# Antibody replacements at a helix-turn-helix surface

A helical glutamate, its charged side chain next door to a greasy leucine, is the most distinctive residue of this site on a helix-turn-helix transcriptional regulator from Methylopumilus.

Target sequence, possibly one domain of the protein: MLTKTKAFGRALKKIRLKKKLTQEDLSLEAQLARVYISELEYGKKTPSIETVFKLSRALNVRCSKLMDLTEEEFIK

Starting antibody Fv: VH: EVQLVQSGAEVKKPGSSVKVSCKASGKSFSRLVISWVRQAPGQGLEWMGEIDLSKGTTYYAQKFQGRVTITADESTSTAYMELSSLRSEDTAVYYCARSLILNGNILLYWGQGTLVTVSS VL: NFMLTQPHSVSESPGKTVTISCTRSSGSIDSSNVQWYQQRPGSAPTTVIYRGNQRPSGVPDRFSGSIDSSSNSASLTISGLKTEDEADYYCQSSESSSRVLVFGGGTKLTVL

The two are predicted to dock like this:
């Protein structure tokens, strides 16, 4: 069973890869440090609500979509 | 860090052409959208057109259609803007700007500008 | 196409707050597609706000953006005004159906 933070990281990585972005690409798109993107994807950091909005806007998805995928990863 | 470095200032005669270069640093050049924006002395910013490198397509503002050509060389990570049939009214600073990869309408990083002076 | 209208100039004292408006002439303003650029004298533009209210890395949090759907406008707000904020400010948007980018006419901010 995944932690909520690790579930978010897996959901984020899935969307990023579907959009064909590297971590560096998403870093520029979201205006977040690349190391921070990596830490989020590996579940090392818990994102703030503001960070979740930044990422969803950078990926051109609704925040609700990102959270739906997070819940899917968490339930698995 | 992303940087855009443009070619140097040019002085041109009416009726000639100018080709300004814009070298992009960083990765993912082939996925960028590069826009060209000009600014006549004392005036505002005017969008000229763009190249979407991921699709290999160009888009031009109607005002410049037929006179502007935007190209790129992926091997050197350099975009080019060529403006033909120059007139004195084309005297301006020409900027390249890089958009976000998924959001081509958002200009995030700007080159330093290239002054083109058209005089008789 | 549409136009973006900005005041020609605004002025305010150091330490105060200034708001610069950007009104869209036709069609509804898209809260996710308003950018703001700062251009200091003799310099290239730099991006201070994108997607209506997002700040690029390195832009101080005293710069903020907002949207007012009822007036079909966007606003750039600069609090704690500093003399280094004296610059021209441009809003920018686009139509989703075309790749045409539209700039406002620019606003000269004077810090007295």
């Amino acid at each position: 069973m995944l932690t909520k933070t690790k579930a978010f990281g897996r959901a984020l990585k899935k969307i990023r890869l579907k959009k064909k972005l590297t971590q560096e690409d998403l870093s520029l798109e979201a205006q977040l440090a690349r190391v921070y993107i990596s830490e989020l994807e590996y579940g090392k950091k818990t994102p703030s609500i503001e960070t979740v909005f930044k990422l969803s806007r950078a990926l051109n998805v609704r925040c609700s979509k990102l959270m739906d995928l997070t819940e899917e990863e968490f339930i698995k | 860090e992303v940087q855009l470095v443009q070619s140097g200032a040019e002085v041109k005669k009416p009726g000639s052409s100018v080709k300004v270069s814009c070298k992009a640093s960083g990765k993912s050049f082939s996925r960028l959208v590069i826009s060209w924006v000009r600014q006549a002395p004392g005036q505002g910013l005017e969008w000229m057109g763009e190249i979407d490198l991921s699709k290999g397509t160009t888009y031009y503002a109607q005002k410049f259609q037929g006179r502007v050509t935007i190209t790129a060389d992926e091997s050197t990570s350099t975009a080019y803007m060529e403006l033909s049939s120059l007139r004195s009214e084309d005297t301006a600073v020409y900027y390249c700007a890089r958009s976000l990869i998924l959001n081509g309408n958002i200009l995030l990083y700007w080159g330093q500008g290239t002054l083109v002076t058209v005089s008789s | 196409n549409f136009m973006l209208t900005q005041p020609h100039s605004v002025s305010e004292s150091p330490g105060k707050t200034v708001t610069i408006s950007c009104t869209r002439s036709s069609g509804s303003i898209d809260s996710s597609n308003v950018q703001w650029y700062q251009q200091r004298p003799g310099s290239a533009p730099t991006t201070v706000i994108y997607r209506g209210n997002q700040r690029p890395s390195g832009v101080p949090d005293r710069f903020s953006g907002s949207i007012d759907s009822s007036s079909n406008s966007a606003s750039l707000t600069i609090s704690g005004l500093k003399t280094e904020d004296e610059a021209d400010y441009y809003c920018q948007s686009s139509e989703s159906s075309s790749r045409v980018l539209v700039f406002g006419g620019g606003t000269k901010l004077t810090v007295l």

Binder residues are marked HC (heavy chain) or LC (light chain) and numbered sequentially along each chain, not by an antibody scheme. However plausible, the structures and binding effects here are computed, not measured. Each candidate is compared with the parent sequence, meaning the best design so far.

## 1. HC R31→M

The starting Fv has no reliably modelled pose, so the partners of this CDR-H1 arginine are unknown. The replacement is predicted to weaken binding. The pose stays uncertain, leaving no contacts to explain why.

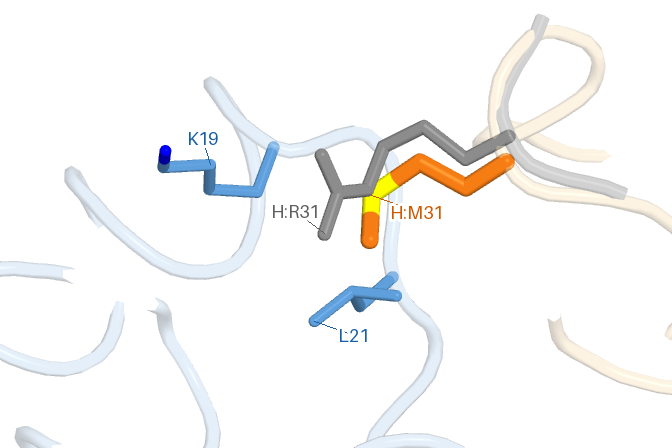
HC R31→M near target K19 and L21, with the old binder overlaid on the new pose: old side chain gray, new one orange, target residues blue. Dashes in these pictures mark polar contacts in a single prediction; a bond that most other predictions lack is treated as absent in the text.

## 2. HC R98→V/L100→K

Neither CDR-H3 residue has assignable contacts yet. The predicted effect is negative. The positive charge moves along the loop, but without a dependable pose the cause is unclear.

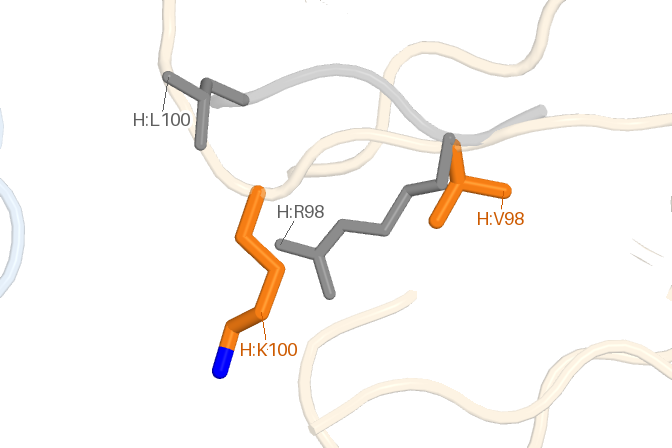
HC R98→V/L100→K overlaid, with no target residue close enough to draw.

## 3. HC N103→T and LC R51→Y

These residues lie in CDR-H3 and CDR-L2, their partners likewise unknown. The pair is predicted to impair binding. The complex remains unresolved, and the starting sequence stays.

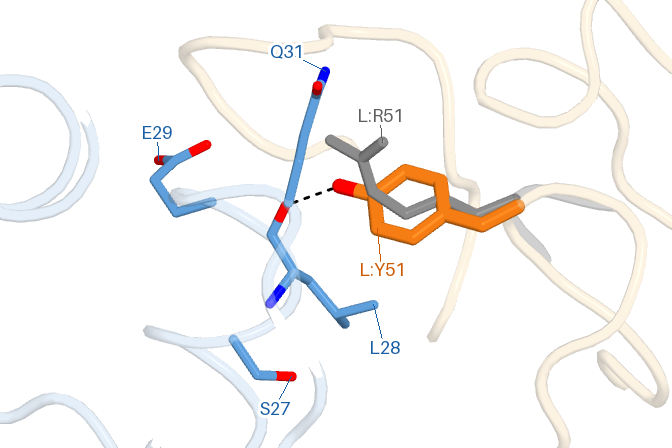
LC R51→Y overlaid near target S27, L28, E29 and Q31.

## 4. HC S99→A

A CDR-H3 serine with no known contacts loses its hydroxyl. This is predicted to be advantageous and is carried forward. A credible pose now emerges, although the alanine makes no lasting contact with the target. It may act indirectly, by favoring a suitable loop shape.

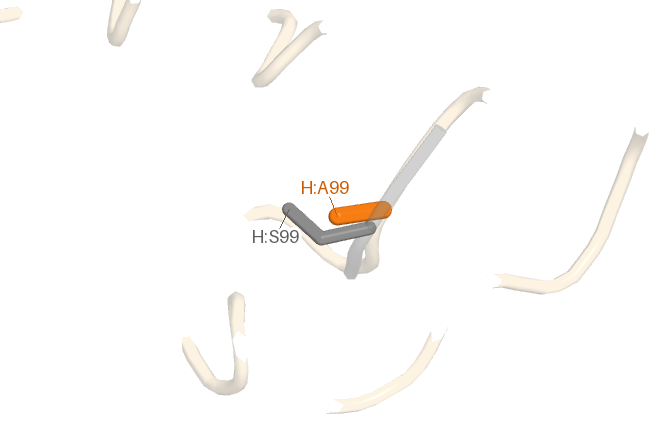
HC S99→A, with no target residue close enough to draw.

## 5. HC L108→R and LC S32→P

HC L108 in CDR-H3 rests against target Q31, while LC S32 in CDR-L1 has no consistent partner. The predicted loss is large, and the pose becomes unreliable. Either a charge at a packing position or a proline-distorted loop could be responsible.

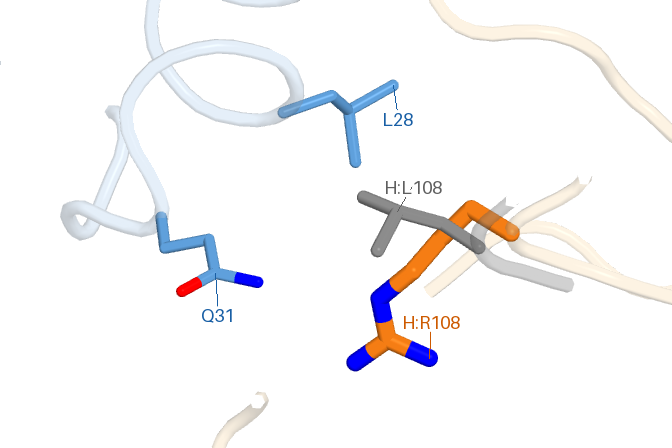
HC L108→R beside target L28 and Q31.

## 6. HC K27→Y/L102→T

HC K27 in CDR-H1 grazes target E24. HC L102 nestles among target K19, L21, E29 and L59, its backbone hydrogen-bonding to E29 and N60. The pair is predicted to be very damaging. No clear pose survives, perhaps because threonine is too short and polar to fill the leucine's place, though the tyrosine may contribute.

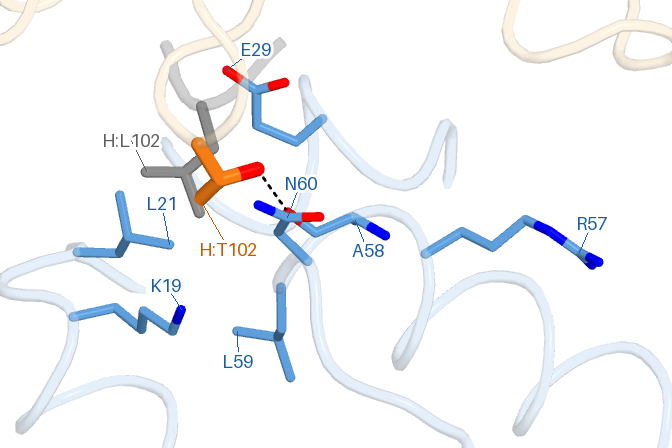
HC L102→T among target K19, L21, E29, L59 and N60.

## 7. HC R31→E and LC S32→W

HC R31 forms a salt bridge with target D25 and a hydrogen bond to the target K20 backbone; LC S32 has no regular contact. Binding is predicted to weaken sharply. The Fv cannot be placed reliably. Repulsion from target D25 is a likely cause, but the bulky tryptophan is not tested separately.

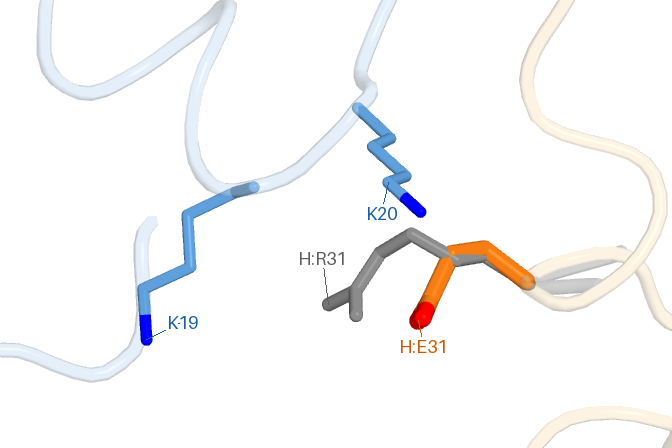
HC R31→E overlaid near target K19 and K20.

## 8. HC L100→I/Y109→S

Both CDR-H3 residues lean on target L28, and HC L100 also meets target E29. The predicted effect is strongly negative, with no trustworthy pose. Reshaping one side chain while removing an aromatic ring may leave the target leucine poorly covered.

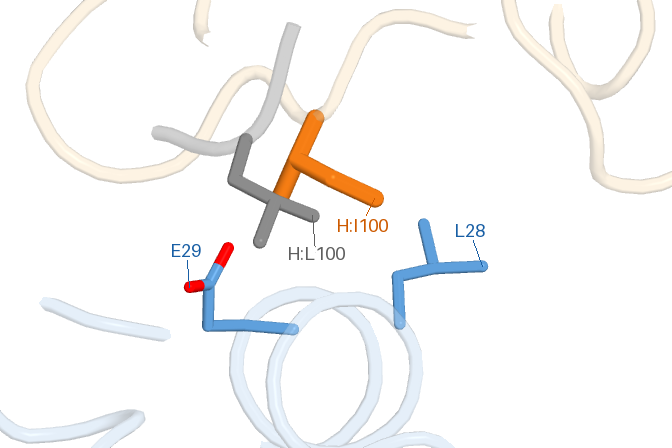
HC L100→I beside target L28 and E29.

## 9. HC N103→L and LC R51→H

HC N103 hydrogen-bonds to target E29 and the A58 backbone. LC R51 lies along target R57 and bonds to its backbone. Together the replacements are predicted to impair binding severely. The pose is uncertain, plausibly because leucine's side chain cannot hydrogen-bond and histidine lacks arginine's reach.

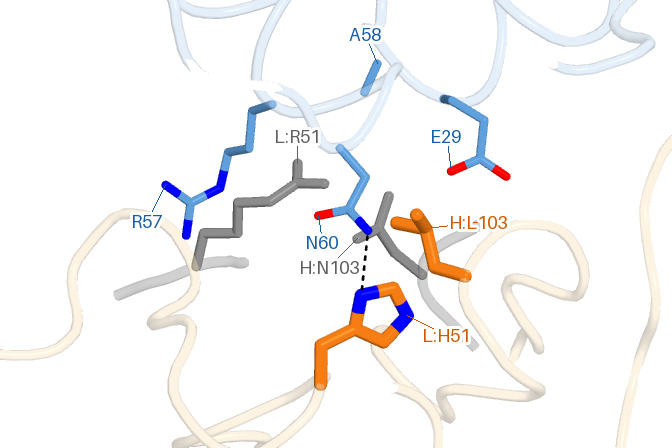
HC N103→L and LC R51→H with target E29, R57, A58 and N60.

## 10. HC L100→R and LC R51→W

In the parent sequence, HC L100 covers target L28 and E29, and LC R51 engages target R57. A large predicted loss follows, without a settled pose. Arginine might seem to suit the nearby glutamate, but disrupted packing at either position could outweigh any attraction.

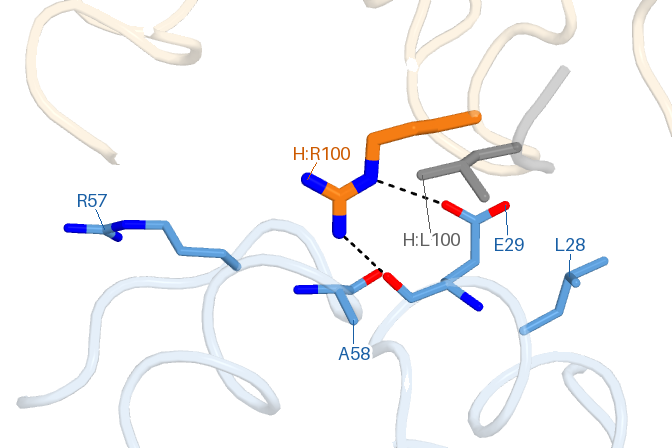
HC L100→R near target L28, E29, R57 and A58.

## 11. LC Y50→Q/S57→Y

Framework residue LC Y50 sits against target Q31, to which LC S57 in CDR-L2 makes a backbone hydrogen bond. The pair is predicted to be tolerated, with essentially no change, and is not kept.

The glutamine only brushes target L28, E29 and Q31, while the new tyrosine preserves the backbone bond. LC R51 gains a bond to the target E29 backbone. That may offset the loss of HC R98 and HC L108 packing and of the HC N103 backbone bond to target E29.

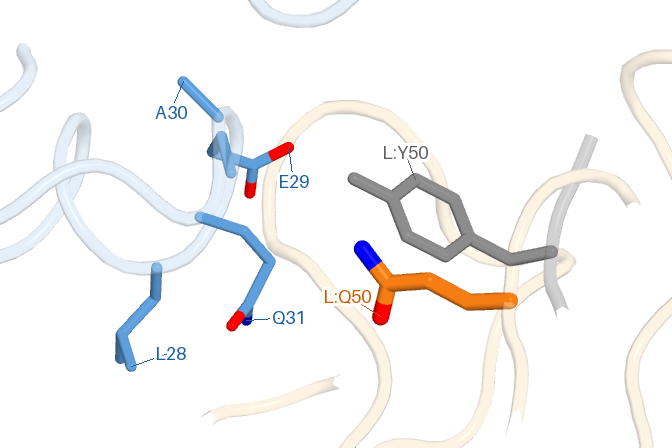
LC Y50→Q beside target L28, E29, A30 and Q31.

## 12. HC K27→Y/L100→S

HC K27 scarcely reaches target E24, whereas HC L100 presses on target L28 and E29. This candidate is predicted to weaken binding greatly and has no convincing pose. Lost leucine packing is a reasonable suspect, although HC L100 is never replaced alone.

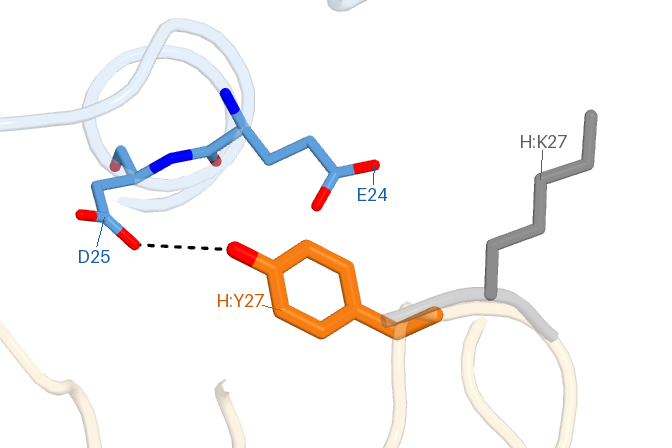
HC K27→Y overlaid near target E24 and D25.

## 13. HC G104→P and LC P56→L

HC G104 in CDR-H3 has no stable target contact, and LC P56 in CDR-L2 just skims target Q31. The result is a predicted gain, and both replacements join the parent sequence.

The leucine packs against target Q31, while HC R98 and HC L108 ease away from target L28 and Q31, respectively. The proline finds no steady partner but may stiffen its loop. Either replacement could supply the benefit.

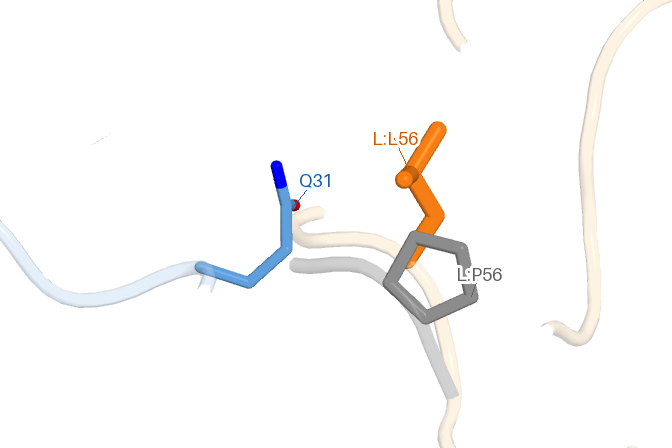
LC P56→L beside target Q31.

## 14. HC L108→F

HC L108 now touches target L28 and Q31 only lightly. Phenylalanine is predicted to be damaging. Its ring packs against both, but HC N103 loses its backbone bond to target E29. Extra bulk may shift the loop, so closer local packing can carry a cost elsewhere.

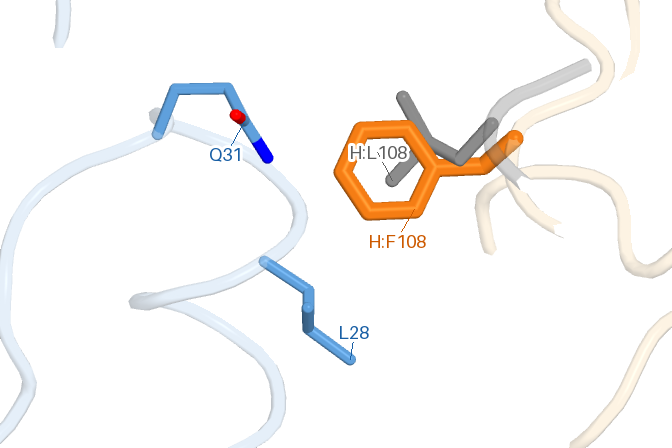
HC L108→F beside target L28 and Q31.

## 15. HC S54→I and LC Y50→F

HC S54 in CDR-H2 has no persistent contact, and LC Y50 rests on target Q31. The pair is predicted to strengthen binding greatly, and both are kept.

Phenylalanine retains that packing, while isoleucine finds no steady partner. HC R98 and HC L100 pick up packing on target L28, and LC R51 bonds to the target E29 backbone. HC I101 loses its packing on target L21, and LC S57 its bond to target Q31. Removing the tyrosine hydroxyl may let the interface resettle, but neither replacement can be credited alone.

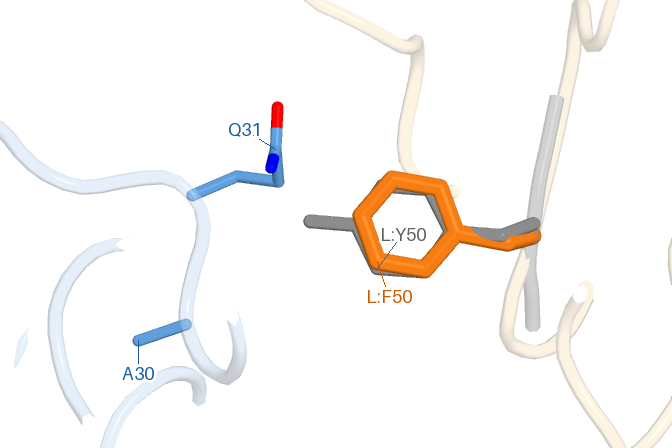
LC Y50→F beside target A30 and Q31.

## 16. HC R98→Y/L102→D

HC R98 contacts target L28, and HC L102 still lies among target K19, L21, E29 and L59. The predicted effect is heavily negative, with no dependable pose. Aspartate probably fits poorly between leucines and a glutamate, though the tyrosine may also interfere.

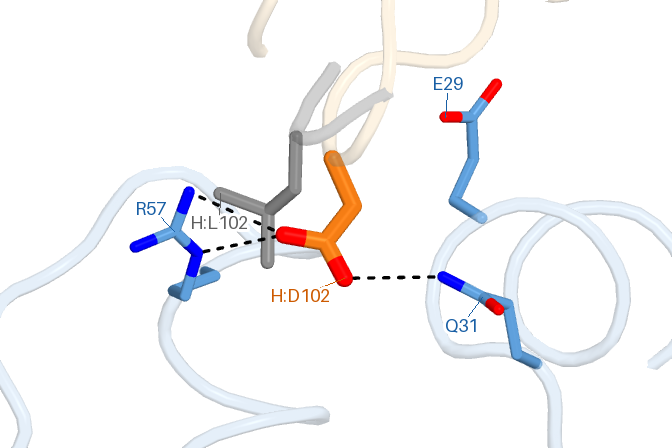
HC L102→D overlaid near target E29, Q31 and R57.

## 17. HC R31→T/I101→N

Both residues pack against target D25. HC R31 adds its salt bridge and its bond to target K20, while the HC I101 backbone bonds to target E29. A steep loss is predicted, and the pose is no longer clear. Removing both charge pairing and nonpolar cover around the aspartate could explain it.

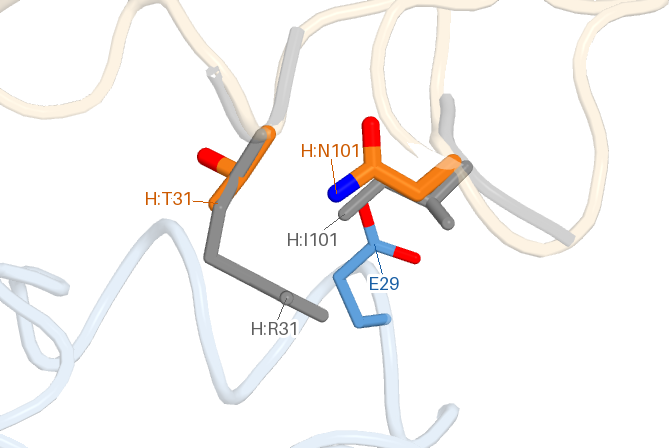
HC R31→T/I101→N overlaid near target E29.

## 18. HC L100→N and LC R51→H

HC L100 lies on target L28 and E29, and LC R51 links the target E29 backbone with target R57. The combination is predicted to be highly damaging. No firm pose remains, possibly because it sacrifices nonpolar packing and a long hydrogen-bond donor together.

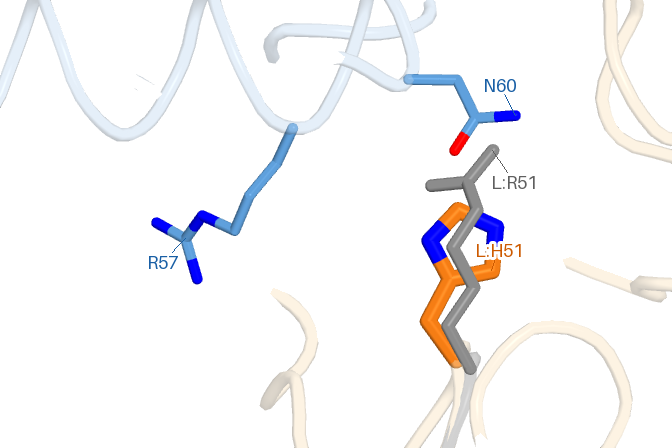
LC R51→H overlaid near target R57 and N60.

## What the predictions favor

Candidate 15 is the best overall, with a confidently modelled interface and a large predicted gain over the start. It carries HC S54→I/S99→A/G104→P and LC Y50→F/P56→L.

Final sequence: VH: EVQLVQSGAEVKKPGSSVKVSCKASGKSFSRLVISWVRQAPGQGLEWMGEIDLIKGTTYYAQKFQGRVTITADESTSTAYMELSSLRSEDTAVYYCARALILNPNILLYWGQGTLVTVSS VL: NFMLTQPHSVSESPGKTVTISCTRSSGSIDSSNVQWYQQRPGSAPTTVIFRGNQRLSGVPDRFSGSIDSSSNSASLTISGLKTEDEADYYCQSSESSSRVLVFGGGTKLTVL

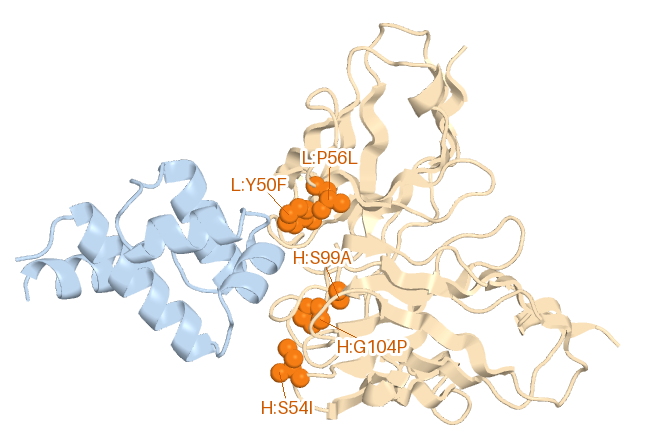
The final complex, with the target pale blue, the binder pale orange and side chains that differ from the start as orange spheres.

The predictions favor a CDR-H3 fitted around target E29, with backbone hydrogen bonds from HC I101, L102 and N103 and a polar side chain at HC 103. Aliphatic residues at HC 100, 101 and 102 cover target L28, D25 and the L21/L59 patch, respectively. Arginines flank this core: HC R31 pairs with target D25, HC R98 rests on target L28, and LC R51 reaches target E29 and R57.

Around target Q31, the models prefer nonpolar packing from LC F50, LC L56 and HC L108, with LC Q54 bonding to the neighboring target A30 backbone. Alanine is favored over serine at HC 99, probably for loop shape.

The predictions argue against extra bulk at HC 108. On the less direct evidence of paired replacements, they also discourage polar or charged residues at HC 100–102, a nonpolar one at HC 103, and giving up the arginines at HC 31, HC 98 and LC 51.